# Editing a minibinder against a nuclear transport factor 2 family protein

The target is a nuclear transport factor 2 family protein from Alphaproteobacteria.

Target sequence: MPDNTVAENVRAAVQFYLDALYFGDVEGFRAVFHPRAQLYSATDGKLVNLNVNAYLDLVANRPSPQEKGDERQDEILALSVASPTTAHARVRDVYLPKRFIDDLTFVLVDGKWQIVSKVWHFDL

Starting binder: MKLGLNDDEVQEYISQGKKKEAKKKMKKLFEAFLIIFRGSLSKKEKKEFKKSYKAGLKEIDKLVAKSKKSGKSSSKKNQ

Backbone model:
Amino acid sequence: MPDNTVAENVRAAVQFYLDALYFGDVEGFRAVFHPRAQLYSATDGKLVNLNVNAYLDLVANRPSPQEKGDERQDEILALSVASPTTAHARVRDVYLPKRFIDDLTFVLVDGKWQIVSKVWHFDL
Amino acid sequence: MKLGLNDDEVQEYISQGKKKEAKKKMKKLFEAFLIIFRGSLSKKEKKEFKKSYKAGLKEIDKLVAKSKKSGKSSSKKNQ
Repeated sequence: MPDNTVAENVRAAVQFYLDALYFGDVEGFRAVFHPRAQLYSATDGKLVNLNVNAYLDLVANRPSPQEKGDERQDEILALSVASPTTAHARVRDVYLPKRFIDDLTFVLVDGKWQIVSKVWHFDL
Repeated sequence: MKLGLNDDEVQEYISQGKKKEAKKKMKKLFEAFLIIFRGSLSKKEKKEFKKSYKAGLKEIDKLVAKSKKSGKSSSKKNQ
């Protein structure tokens, strides 16, 4: 595939992730996360670590940003396709009053760009 | 709405009949979720969040009891 097609496919996966965030789309997350993905944060200096199924329970057990009436404020801040099978994106998103920066690492597995790592920080 | 119940480790402990370990992991998950959502939940939402966690603990009791009725865990431990 040409390099611009690869970047477009990764960008589409990032946009799909942002849509899943805003709408609280559990099945969307299941599709874009690799089942073995790990999610991390140390916003308060203490490591938080979730696997995907724990994260999906979290999403399912609180109102989505859309259900809360939050204005959509997500943005792709950076996108890099470093090799045929690896990519990274930095995004901004919100779960107000929290404002997040997410770092997402993607791999290409079985023809599908999937997130294998999410690392986040939020500010109030 | 059984917060944290679908965690891979919780489910593994349930399948092994390890009720105490499953509940300990659920508690750790609940504490992590409180960190993640600090400042974002109303008083009502926090109450529902805790209710969902407690429902998950009760479901662990049910699922482990169901595993023991099938005889999977007890028959192997006494050989």

Every structure here, and every verdict on whether an edit helps binding, comes from computation rather than measurement.

## Round 1: N6Q

Binder loop residue Asn6 rests against target Asp57 and hydrogen-bonds to it through both backbone and side chain. What happens when N6Q lengthens that side chain?

Result: Predicted binding is weaker, so the starting design remains the current lead. The variant cannot be placed reliably. Glutamine keeps the amide, but its extra carbon may spoil the hydrogen-bond geometry.

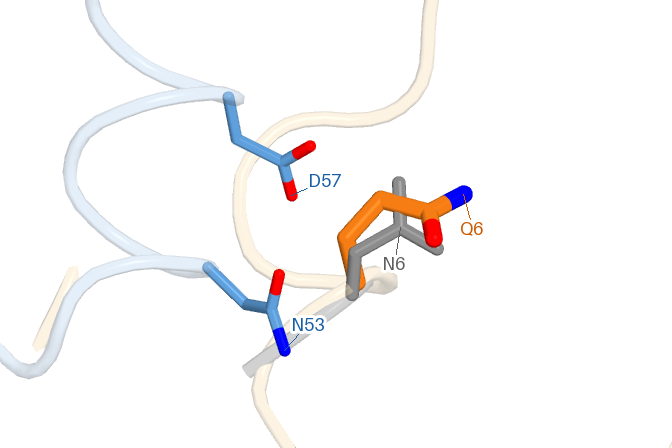
N6Q laid onto the earlier pose near target Asn53 and Asp57, with the old side chain gray, the new one orange and target residues blue. Dashes in these pictures mark polar contacts in a single prediction; the text goes by what most predictions agree on, which may be fewer bonds.

## Round 2: M1S

The binder's first residue, Met1, leans on target Asn61. How does the small, polar serine of M1S compare?

Result: The calculation favors it, and M1S enters the current lead. Ser1 only grazes target Asp57, Ala60 and Asn61, while binder Leu3 gains contact with target Leu58. A smaller first residue may let the loop settle.

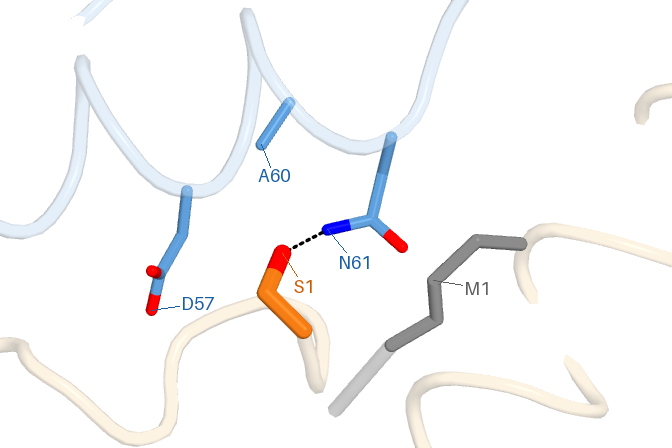
M1S with target Asp57, Ala60 and Asn61.

## Round 3: I35D

Ile35, in the binder's second helix, brushes target Asp44 and Phe122. What does I35D do by putting a charge here?

Result: The edit is disfavored by the calculation. Asp35 just skims target Val48. An acid may be unwelcome near Asp44, and aspartate also supports helices poorly.

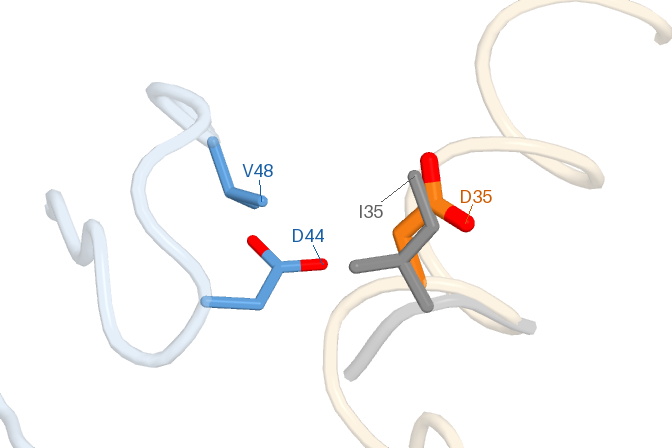
I35D with target Asp44 and Val48.

## Round 4: N6Q

Binder Asn6 still hydrogen-bonds to target Asp57. How does N6Q fare with Ser1 in place?

Result: Predicted binding is much weaker, again without a dependable binding position. The preference for the shorter amide appears to hold in both backgrounds.

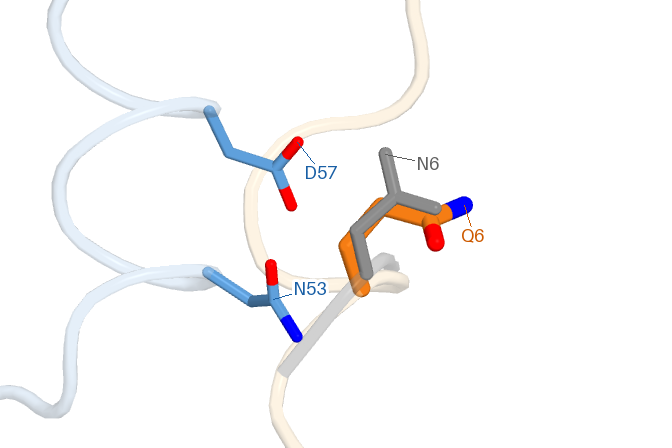
N6Q with target Asn53 and Asp57.

## Round 5: L29M

Leu29, in the binder's second helix, lightly contacts target Leu50 and Ala54. What comes of the longer, more flexible side chain of L29M?

Result: The calculation strongly disfavors it. Met29 settles against target Leu50, but binder Leu3 loses target Leu58. That trade does not clearly explain so large a drop.

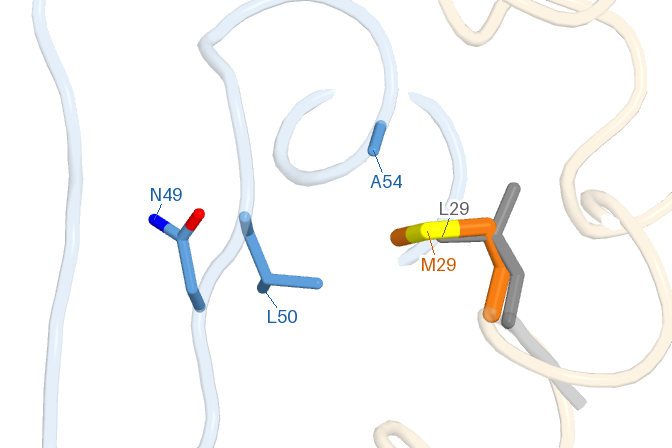
L29M with target Asn49, Leu50 and Ala54.

## Round 6: L3F

Binder loop residue Leu3 lies against target Leu58 and Asn61. How does an aromatic ring, L3F, suit this spot?

Result: Predicted binding is far weaker, and the model is unsure where the binder sits. The rigid ring may be too bulky beside this target helix.

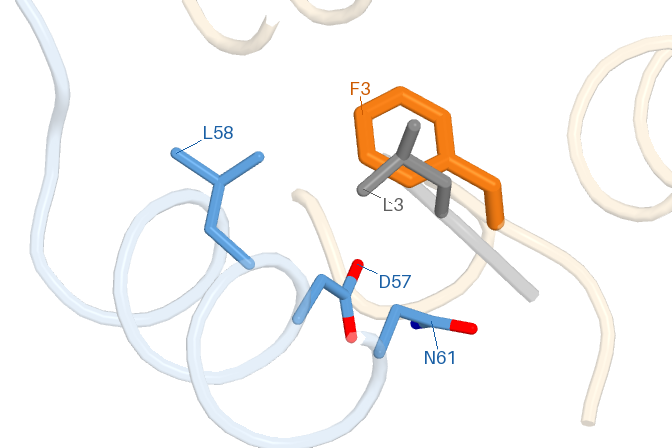
L3F with target Asp57, Leu58 and Asn61.

## Round 7: I36Y

Ile36, in the binder's second helix, nestles against target Val48, Leu58 and Trp120, and its backbone hydrogen-bonds to target Lys98. What follows from I36Y?

Result: Tyrosine is heavily disfavored by the calculation, and no trustworthy complex emerges. A large ring with a polar tip probably fits this hydrophobic patch poorly.

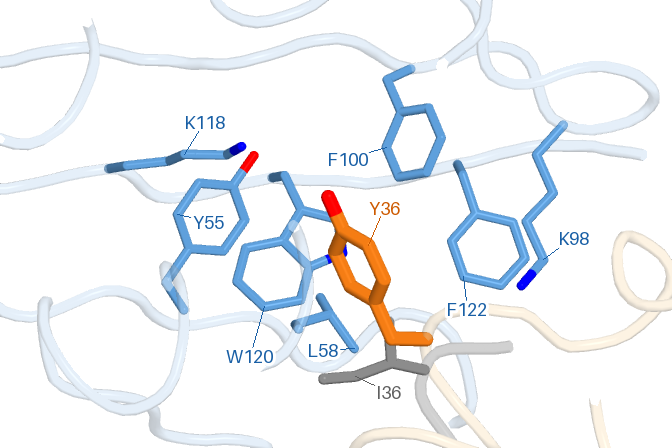
I36Y with target residues including Leu58, Lys98, Phe100 and Trp120.

## Round 8: I36P

What about I36P, which puts proline where binder Ile36 meets target Val48, Leu58, Trp120 and Lys98?

Result: Predicted binding is much weaker, with the placement again uncertain. Proline has less reach and lacks a backbone NH, so it may distort the helix that presents these contacts.

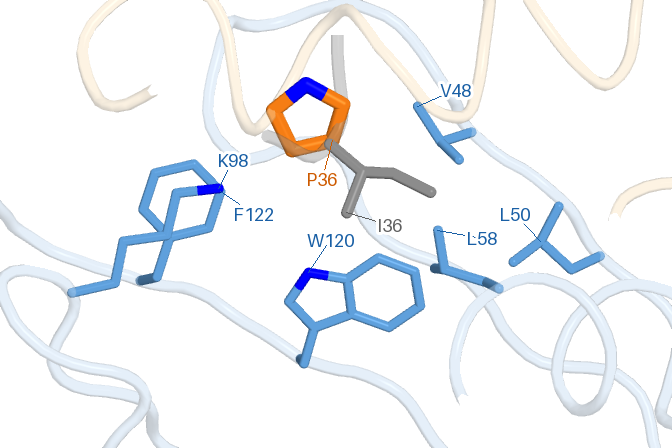
I36P laid onto the earlier pose near target Val48, Leu58, Lys98 and Trp120.

## Round 9: E9N

Glu9, in the binder's first helix, has no lasting contact with the target. What is the effect of removing its charge with E9N?

Result: Predicted binding is stronger, and E9N joins M1S in the current lead. Asn9 only brushes target Asn51, which hardly explains the gain. Shedding a negative charge near binder Asp7 and Asp8 might help.

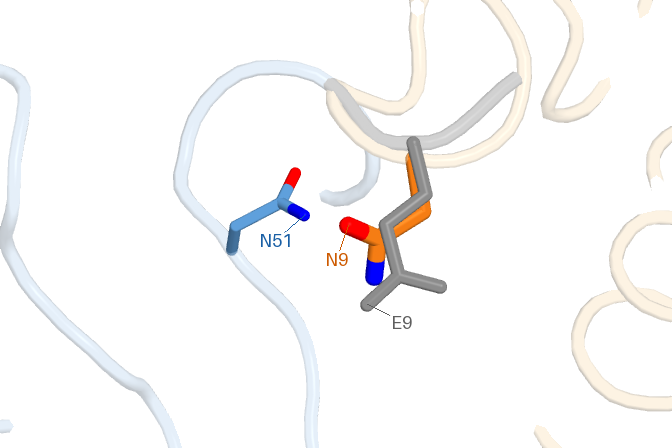
E9N with target Asn51.

## Round 10: N6W

Binder Asn6 retains its hydrogen bonds and close fit with target Asp57. What does the large indole of N6W do there?

Result: The calculation strongly disfavors it and finds no reliable arrangement. Taken with glutamine, this suggests that the site needs asparagine's compact shape.

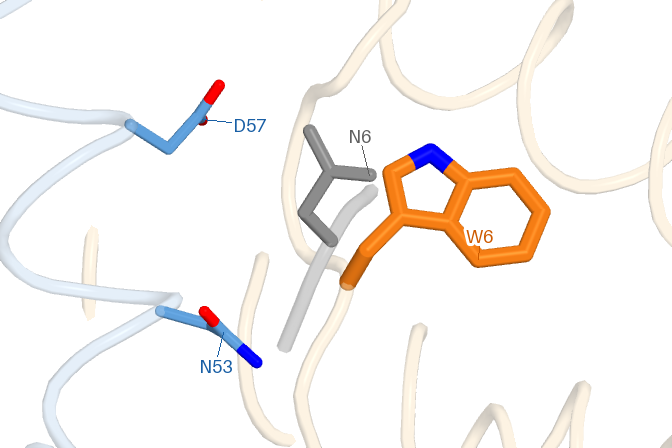
N6W with target Asn53 and Asp57.

## Round 11: D8L

Asp8, in the binder's first helix, rests on target Asn51 and hydrogen-bonds to target Asn53. How does a hydrophobic replacement, D8L, perform?

Result: Predicted binding is far weaker, and the binder's position becomes doubtful. Leucine's side chain cannot hydrogen-bond, which likely matters beside these two amides.

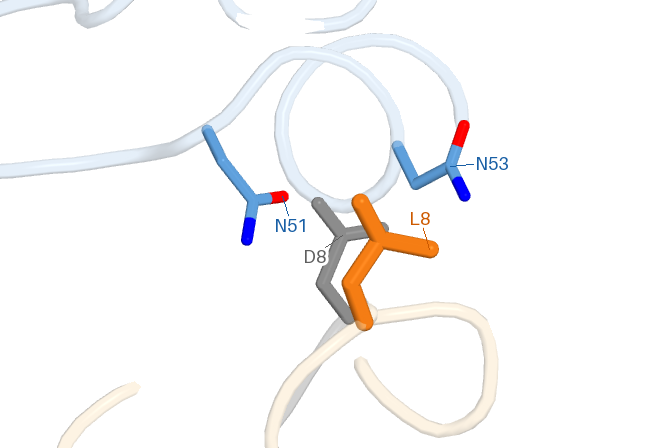
D8L with target Asn51 and Asn53.

## Round 12: S40K

Binder loop residue Ser40 sits against target Tyr95 and hydrogen-bonds to its backbone and to target Lys98. What changes with S40K?

Result: The edit is strongly disfavored by the calculation. Lys40 trades those contacts for target Leu124. Binder Ile35 gains target Val48, but binder Ile36 loses its backbone bond to Lys98. A long, positive side chain probably disrupts the network around that lysine.

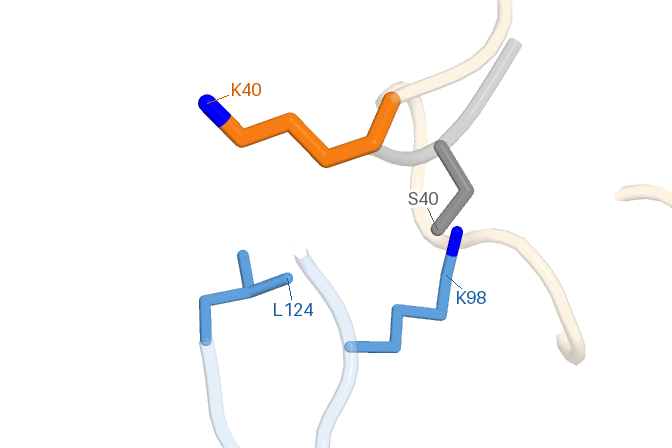
S40K, with the old binder laid onto the new pose, near target Lys98 and Leu124.

## Round 13: F37L

Phe37, in the binder's second helix, presses against target Leu58, Arg62 and Tyr95. What happens when F37L swaps the ring for a smaller hydrophobic group?

Result: Predicted binding is much stronger, and F37L is carried into the current lead. Leu37 keeps those partners and makes a backbone hydrogen bond to target Lys98, a bond this position also had in the starting design. Binder Ser40 adds hydrogen bonds involving the backbone with target Lys68 and Leu96. Binder Leu3 shifts from target Leu58 to Asp57, and binder Ile36 loses target Val48. Less bulk may let the helix end and following loop seat better.

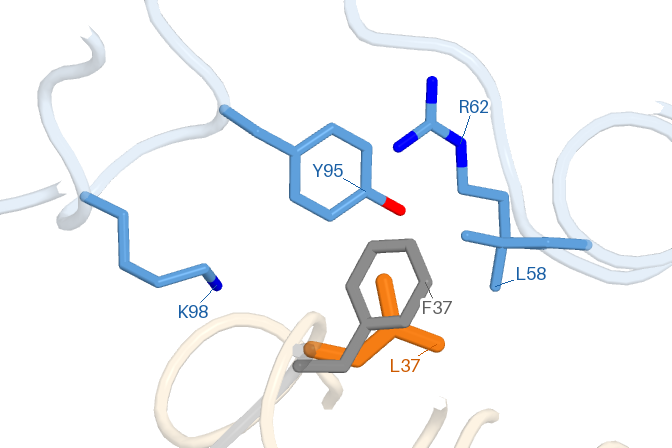
F37L with target Leu58, Arg62, Tyr95 and Lys98.

## Round 14: R38K

Binder loop residue Arg38 forms a salt bridge with target Asp44, lies against target Phe122 and bonds through its backbone to target Lys98. How does R38K compare?

Result: Predicted binding is about the same, and the current lead keeps arginine. Lys38 retains Phe122 and Lys98 but drops the salt bridge, while binder Leu3 loses target Asp57. The bridge appears to contribute little.

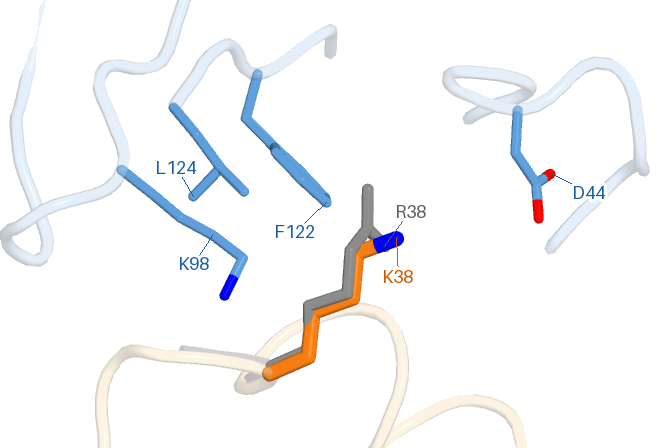
R38K with target Asp44, Lys98, Phe122 and Leu124.

## Round 15: D8N

Binder Asp8 still touches target Asn51 and hydrogen-bonds to target Asn53. What does its neutral counterpart, D8N, do?

Result: The calculation is essentially indifferent, so Asp8 stays. Asn8 preserves both contacts. Set beside leucine, this suggests that hydrogen bonding matters here more than charge.

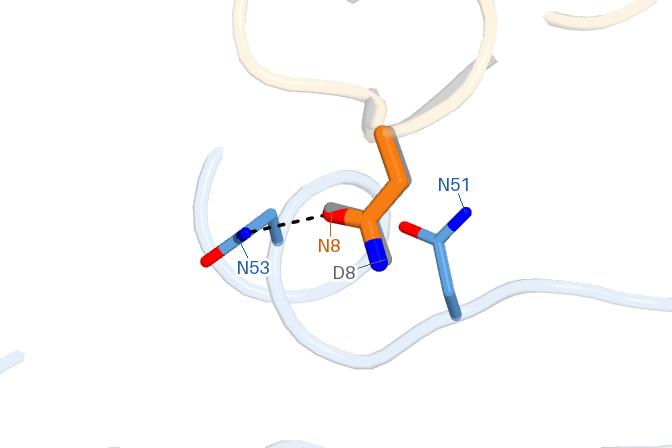
D8N with target Asn51 and Asn53.

## Round 16: I36L

Binder Ile36 now contacts target Leu58 and Trp120, with its backbone bonded to target Lys98. What does moving the side-chain branch, I36L, bring?

Result: Predicted binding is little changed, and Ile36 is retained. Leu36 keeps Trp120 and Lys98, exchanging Leu58 for target Phe100 and Phe122. Binder Leu37 loses its bond to Lys98, and binder Arg38 loses Phe122. Either aliphatic isomer seems to fit, with gains offsetting losses.

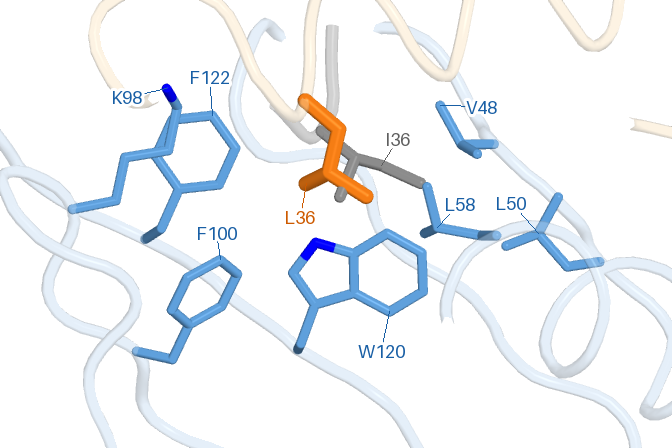
I36L with target residues including Leu58, Lys98, Phe100, Trp120 and Phe122.

## What does this target want from a binder?

The best design overall carries M1S, E9N and F37L, and its predicted binding is much stronger than the starting design's, with a confidently modelled interface.

Final binder: SKLGLNDDNVQEYISQGKKKEAKKKMKKLFEAFLIILRGSLSKKEKKEFKKSYKAGLKEIDKLVAKSKKSGKSSSKKNQ

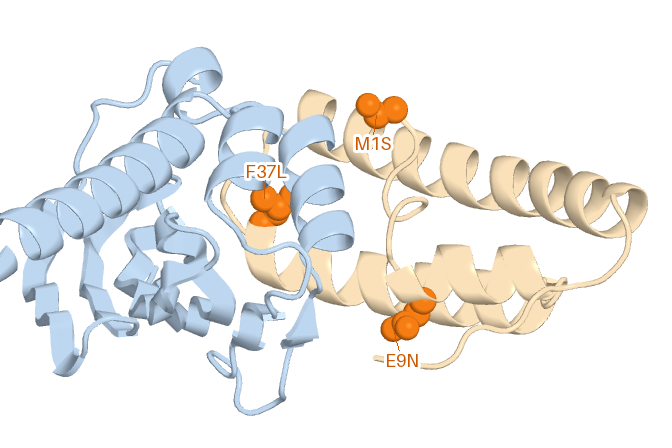
The final complex, with the target pale blue, the binder pale orange and side chains that differ from the start as orange spheres.

The predictions favor a compact, polar grip on the target's Asn51 to Asp57 stretch. The backbone of binder residues 4 to 6 bonds to Asp57, and binder Asp7 bonds to Asn51. Binder position 6 does best with asparagine, while position 8 accepts aspartate or asparagine. Nearby, the binder fares better with serine at 1 and asparagine at 9.

They also favor moderately sized hydrophobic groups around target Leu58, Tyr95 and Trp120: isoleucine or leucine at binder position 36 and leucine at 37, alongside binder Phe33 and Phe49, which were not varied. Target Lys98 gathers hydrogen bonds from the backbone of binder residues 36 to 38 and from the binder's small Ser40. Binder position 38 accepts arginine or lysine.

On the binder, the predictions argue against rings at 3 and 37, longer side chains at 6, leucine at 8, methionine at 29, aspartate at 35, tyrosine or proline at 36, and lysine at 40.